Biochemist: The target is a bacterial AMMECR1 domain-containing protein: MSSTENNTLNPRQREILLEIARNSIQNGLREGYPLTVNPEDFDPELRKQRASFVTLNRHGQLRGCIGHLQAIQPLVRDVAENAYSAAFNDNRFPPLSEPEFRDLDIHISVLSPAEPMEFDSEGDLLQQLRPGIDGLILEDGYYRGTFLPSVWEQLPTPELFLAHLKQKAGLPPNYWSDTLRVSRYTTESFGKE

The starting nanobody, numbered sequentially along its chain, is: QLQLVESGGGLVQPGGSLRLSCEASGFALSLFSAGWYRQAPGKQRELVAFIFRAGMKYYADSVKGRFTISRDNAKNTVYLQMNSLRPEDTAIYYCATVEYSGGSGATILVYWGKGTPVTVSS

Structural biologist: Every structure here is modelled, so each effect on binding is a prediction rather than a measurement.

Biochemist: Take S33G, F50L, Y58F and T107R. Binder S33, Y58 and T107 hydrogen-bond to target Q167, T157 and R92 respectively, while binder F50 rests on target L160 and H164. Verdict?

Structural biologist: Predicted to be strongly detrimental. No reliable binding pose emerges, so I cannot single out a culprit.

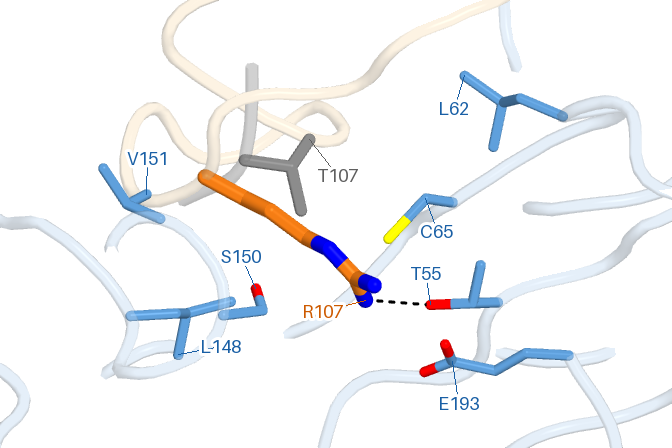
T107R near target L62, C65 and L148, with the old side chain gray, the new orange and target residues blue. Dashes in these pictures mark polar contacts in a single prediction; the text counts only contacts that most of the models share.

Biochemist: Do F50S, F52I, S104D and I108N weaken or strengthen the grip? Both phenylalanines cover target L160 and H164, the serine bonds to target G67's backbone, and the isoleucine meets target F147, V151 and L155.

Structural biologist: They are expected to weaken it greatly. The pose is uncertain, but small polar replacements plausibly suit these hydrophobic patches poorly.

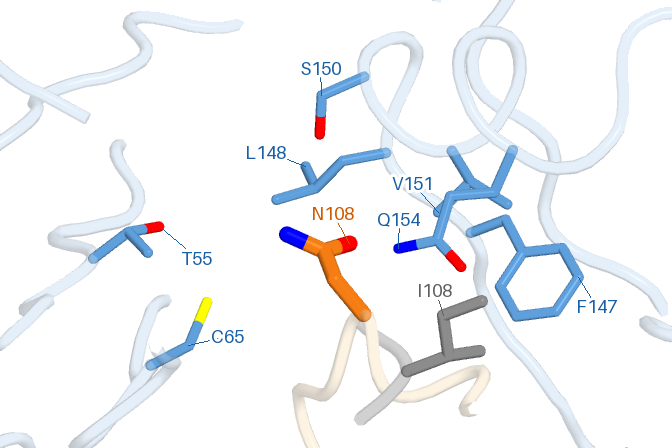
I108N beside target F147, V151 and Q154.

Biochemist: With S33N, M56Y and T107I, do we lose affinity? On the target, the serine bonds to Q167, the methionine touches P173 and N174, and the threonine contacts C65 and R92.

Structural biologist: Yes, predicted affinity falls. Asparagine adds a hydrogen bond to target H164, tyrosine keeps methionine's partners, and isoleucine loses the bond to target R92. That trade doesn't clearly explain the decline.

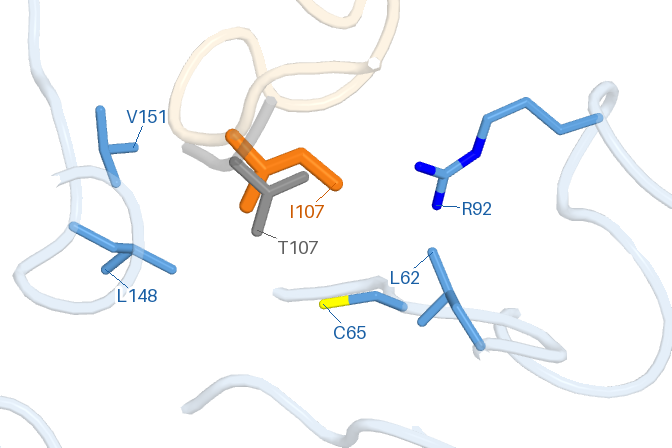
T107I beside target L62, C65 and R92.

Biochemist: Where does Y58F, S104G, G105R and A106R land against the incumbent, still our starting design? On the target, the tyrosine bonds to T157, the serine to G67 and the glycine to K168; the alanine nestles among F53, T146, F147 and L148.

Structural biologist: Far below it in the predictions, with no dependable pose. Two long, charged arginines may overcrowd this close-fitting stretch of CDR3.

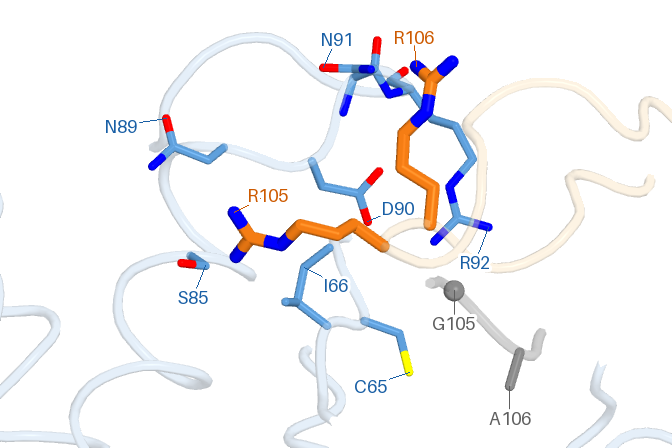
A106R and G105R laid onto the incumbent's pose, near target C65, D90 and R92.

Biochemist: Should R53N, G105Y and A106L go into affinity maturation? The arginine contacts target Q167, the glycine bonds to target K168, and the alanine occupies that pocket by target F53.

Structural biologist: No; they seem to undermine modelled binding. Asparagine only grazes target Q167, and tyrosine trades the K168 bond for contact with target I66. Leucine keeps a backbone bond to target L148 but loses F53 and F147, suggesting a poorer fit.

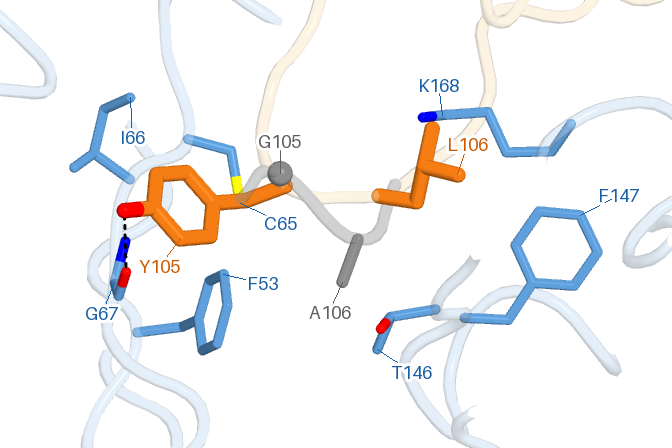
A106L and G105Y near target F53, I66 and T146.

Biochemist: Choose a label for F52S, Y100E and G105V. Both aromatics lie against the target helix carrying H164, and the glycine bonds to its K168.

Structural biologist: Severely detrimental, by prediction. The binder cannot be placed reliably; perhaps serine and glutamate strip too much nonpolar cover from that helix.

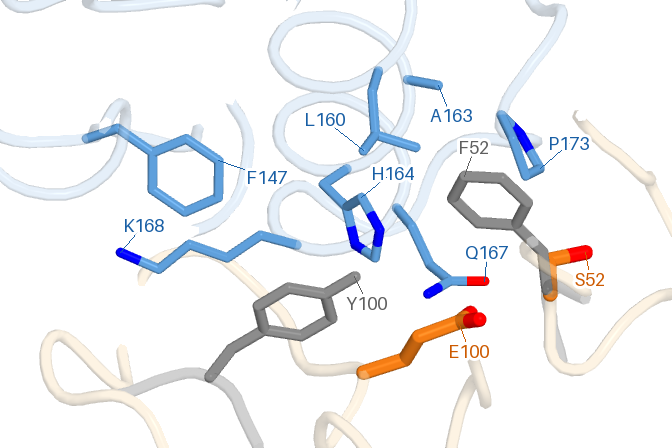
Y100E and F52S laid onto the incumbent's pose, near target L160, H164 and Q167.

Biochemist: Verdict on S33N, Y58I, Y100L and S101L? Binder S33 bonds to target Q167, the tyrosines bond to target T157, H164 and Q167, and binder S101 skims target R92 and K168.

Structural biologist: Predicted beneficial, so this mutant becomes the incumbent. Asparagine bonds to target H164 and Q167. Isoleucine lies against target E159 and L160, and the leucines against target Q167 and R92. The tyrosines' hydrogen bonds appear dispensable here, though no single mutation earns the credit.

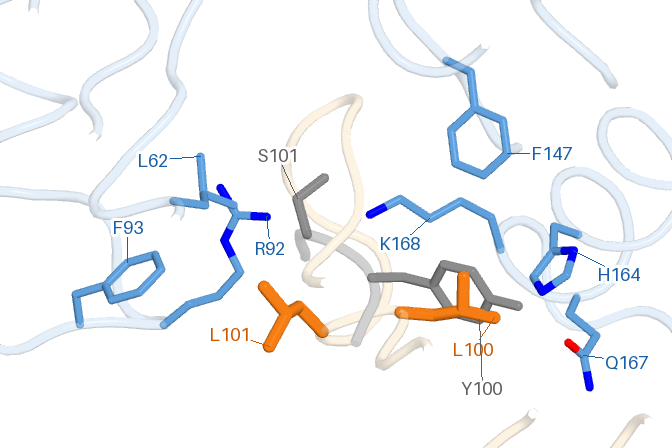
Y100L and S101L near target R92, H164 and Q167.

Biochemist: Do F52T, M56V, G105Q and A106Q loosen or tighten its grip? On the target, the phenylalanine covers the H164 helix, the methionine touches P173, the glycine brushes K168, and the alanine fills the F53 pocket.

Structural biologist: The computed grip loosens sharply, without a trustworthy pose. Lost aromatic packing and a crowded CDR3 could both contribute.

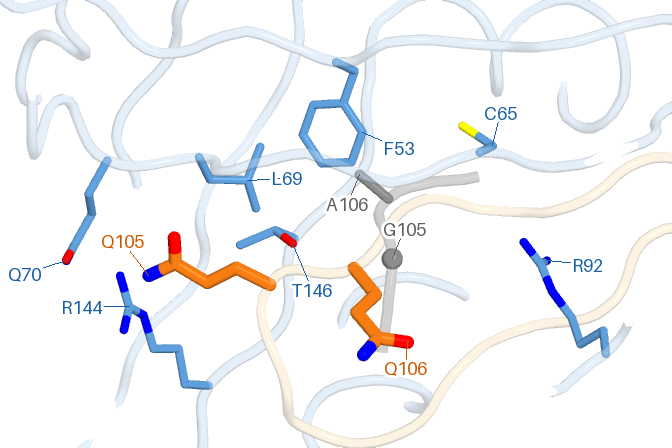
A106Q and G105Q near target F53, C65 and T146.

Biochemist: Do A54D, A106P and T107I cost affinity? Binder A54 has no steady partner, A106 sits in the target's pocket, and T107 touches target C65.

Structural biologist: No, predicted affinity is about the same, and the incumbent stays. Aspartate reaches target P173, proline preserves the pocket contacts, and isoleucine adds target L62 and a backbone bond to target K168. The extra contacts bring no evident gain.

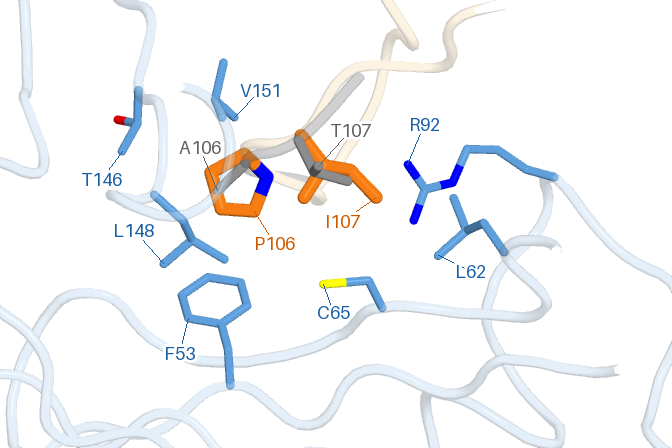
A106P and T107I near target F53, L62 and L148.

Biochemist: Where does the V98I, L100Y, A106G and I108E mutant land? On the target, the valine touches H164, the leucine Q167, the alanine the pocket, and the isoleucine F147, V151 and L155.

Structural biologist: Far below the incumbent, as modelled. No pose is convincing, but burying glutamate in a hydrophobic patch is probably costly, and glycine may leave the pocket underfilled.

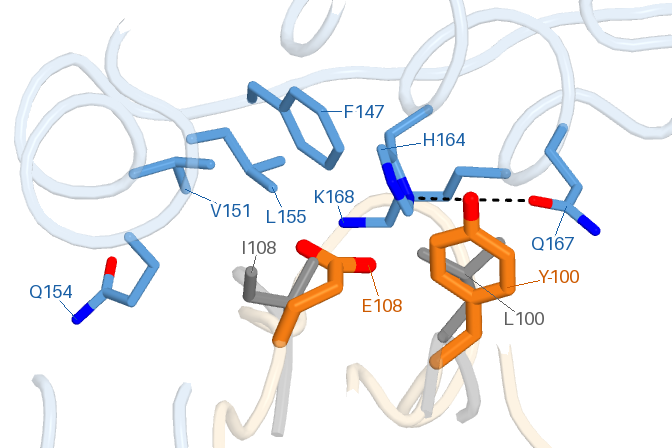
I108E and L100Y near target F147, V151 and Q167.

Biochemist: Do F52M, L100Q, G102E and A106Q belong in affinity maturation? The phenylalanine and leucine lean on the target's H164 helix, the glycine grazes its K168, and the alanine fills the pocket.

Structural biologist: No; predicted binding suffers badly. Methionine loses target L160 and Q167, and binder Q100 hardly reaches the helix. Binder Q106 gains a hydrogen bond to target T146 but loses F147. Apparently that bond cannot repay the lost packing.

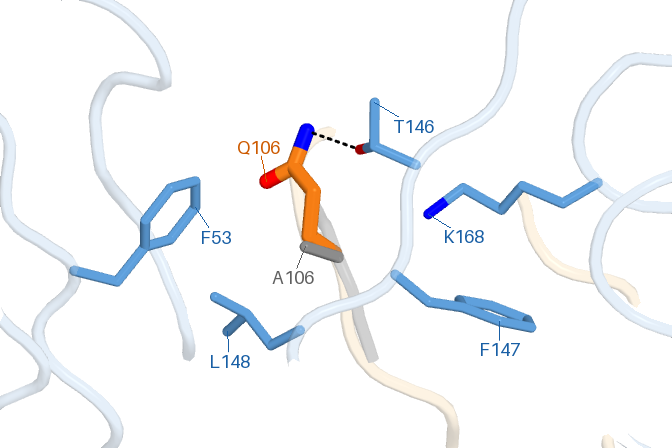
A106Q among target F53, T146, F147 and L148.

Biochemist: Which label fits M56Y, T107I and L109Q? On the target, the methionine touches P173 and N174, the threonine C65, and the leucine L62.

Structural biologist: Neutral in the predictions, so the incumbent stands. Tyrosine keeps the same partners, and isoleucine adds target L62 and L148, while glutamine nearly lets go of L62. Gains and losses may cancel.

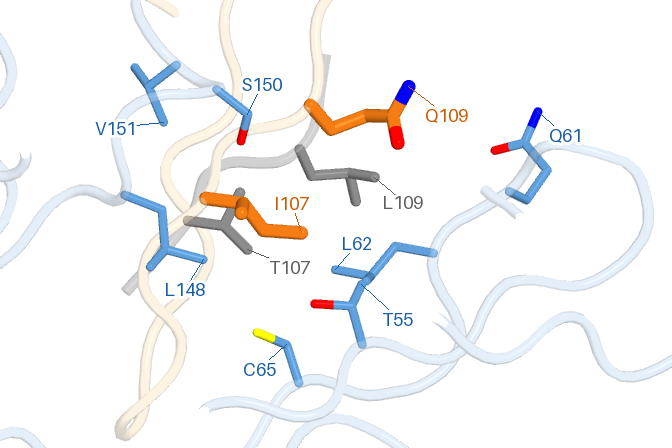
T107I and L109Q near target Q61, L62 and C65.

Biochemist: Verdict on G103S, A106P and T107I? The glycine skims target K168, the alanine occupies the pocket, and the threonine touches target C65.

Structural biologist: Computed as beneficial, and all three carry forward. Serine still only skims the target. Proline adds target C65 and may stiffen the loop; isoleucine adds target L62 and a backbone bond to K168. That pair was neutral alongside A54D, so the accompanying mutation seems to matter.

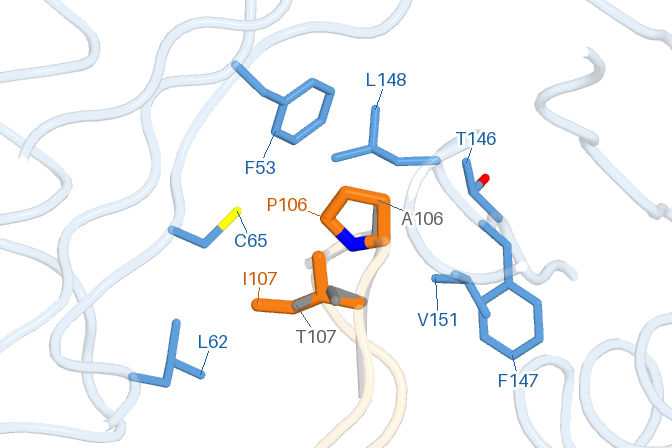
A106P and T107I near target F53, L62, C65 and F147.

Biochemist: Do L31N, M56Y, E99D and L109Q weaken or strengthen the grip? Binder L31 and E99 lack steady contacts, the methionine touches target P173 and N174, and binder L109 meets target L62.

Structural biologist: They are predicted to strengthen it, making this the incumbent. Tyrosine retains methionine's partners, glutamine scarcely reaches target L62, and the other two remain unengaged. The contacts don't explain the gain.

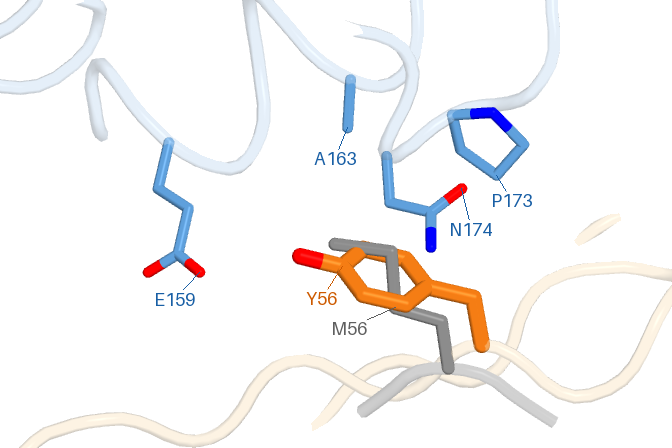
M56Y beside target P173 and N174.

Biochemist: With F50K, L101D and S104Q, do we lose affinity? On the target, the phenylalanine covers L160 and H164, the leucine touches R92, and the serine's backbone bonds to K168.

Structural biologist: Yes, predicted affinity plunges, and no pose is credible. Replacing hydrophobic contacts with charges may be responsible.

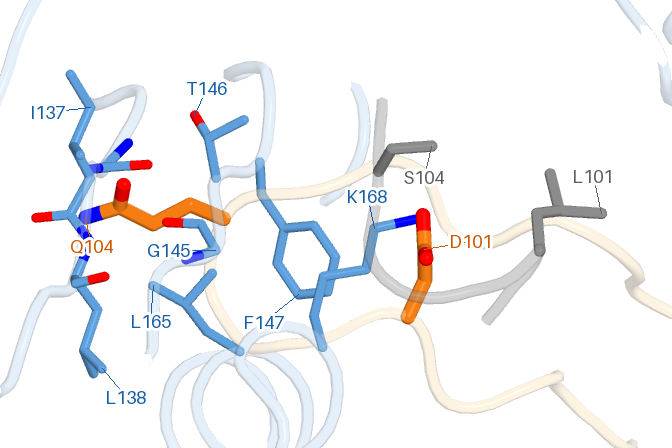
S104Q and L101D laid onto the incumbent's pose, near target T146, F147 and K168.

Biochemist: Which design is best overall?

Structural biologist: The incumbent, carrying L31N, S33N, M56Y, Y58I, E99D, Y100L, S101L, G103S, A106P, T107I and L109Q. Its interface is confidently modelled, and it is predicted to bind far better than the start: QLQLVESGGGLVQPGGSLRLSCEASGFALSNFNAGWYRQAPGKQRELVAFIFRAGYKIYADSVKGRFTISRDNAKNTVYLQMNSLRPEDTAIYYCATVDLLGSSGPIIQVYWGKGTPVTVSS

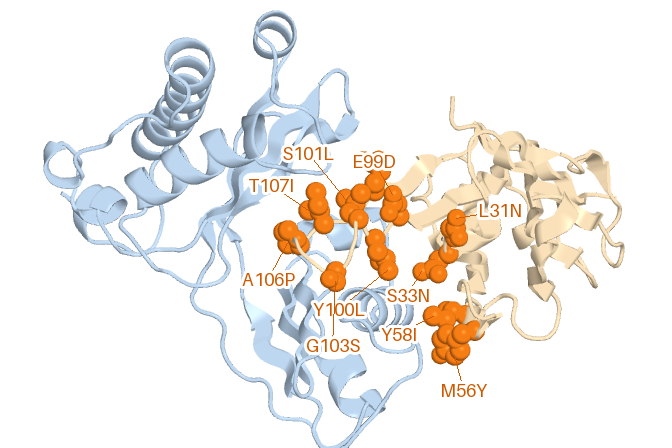
The final complex, with the target pale blue, the binder pale orange and side chains differing from the start as orange spheres.

Biochemist: What does this target want from a binder?

Structural biologist: The predictions favor hydrophobic cover along the target helix from E159 to K168, supplied by binder F50, F52, I58, V98 and L100, with binder N33 hydrogen-bonding to target H164 and Q167.

In CDR3, they favor compact alanine or proline at 106, filling the pocket and bonding backbone to backbone with target L148. Binder I107 covers target L62 and C65, binder I108 covers target F147, V151 and L155, and the loop's backbone engages target K168.

They disfavor mutants that replace binder F50 or F52, make 108 polar or charged, enlarge G105, or put long side chains at 106. Those mutations always come with others, so each warning remains an inference.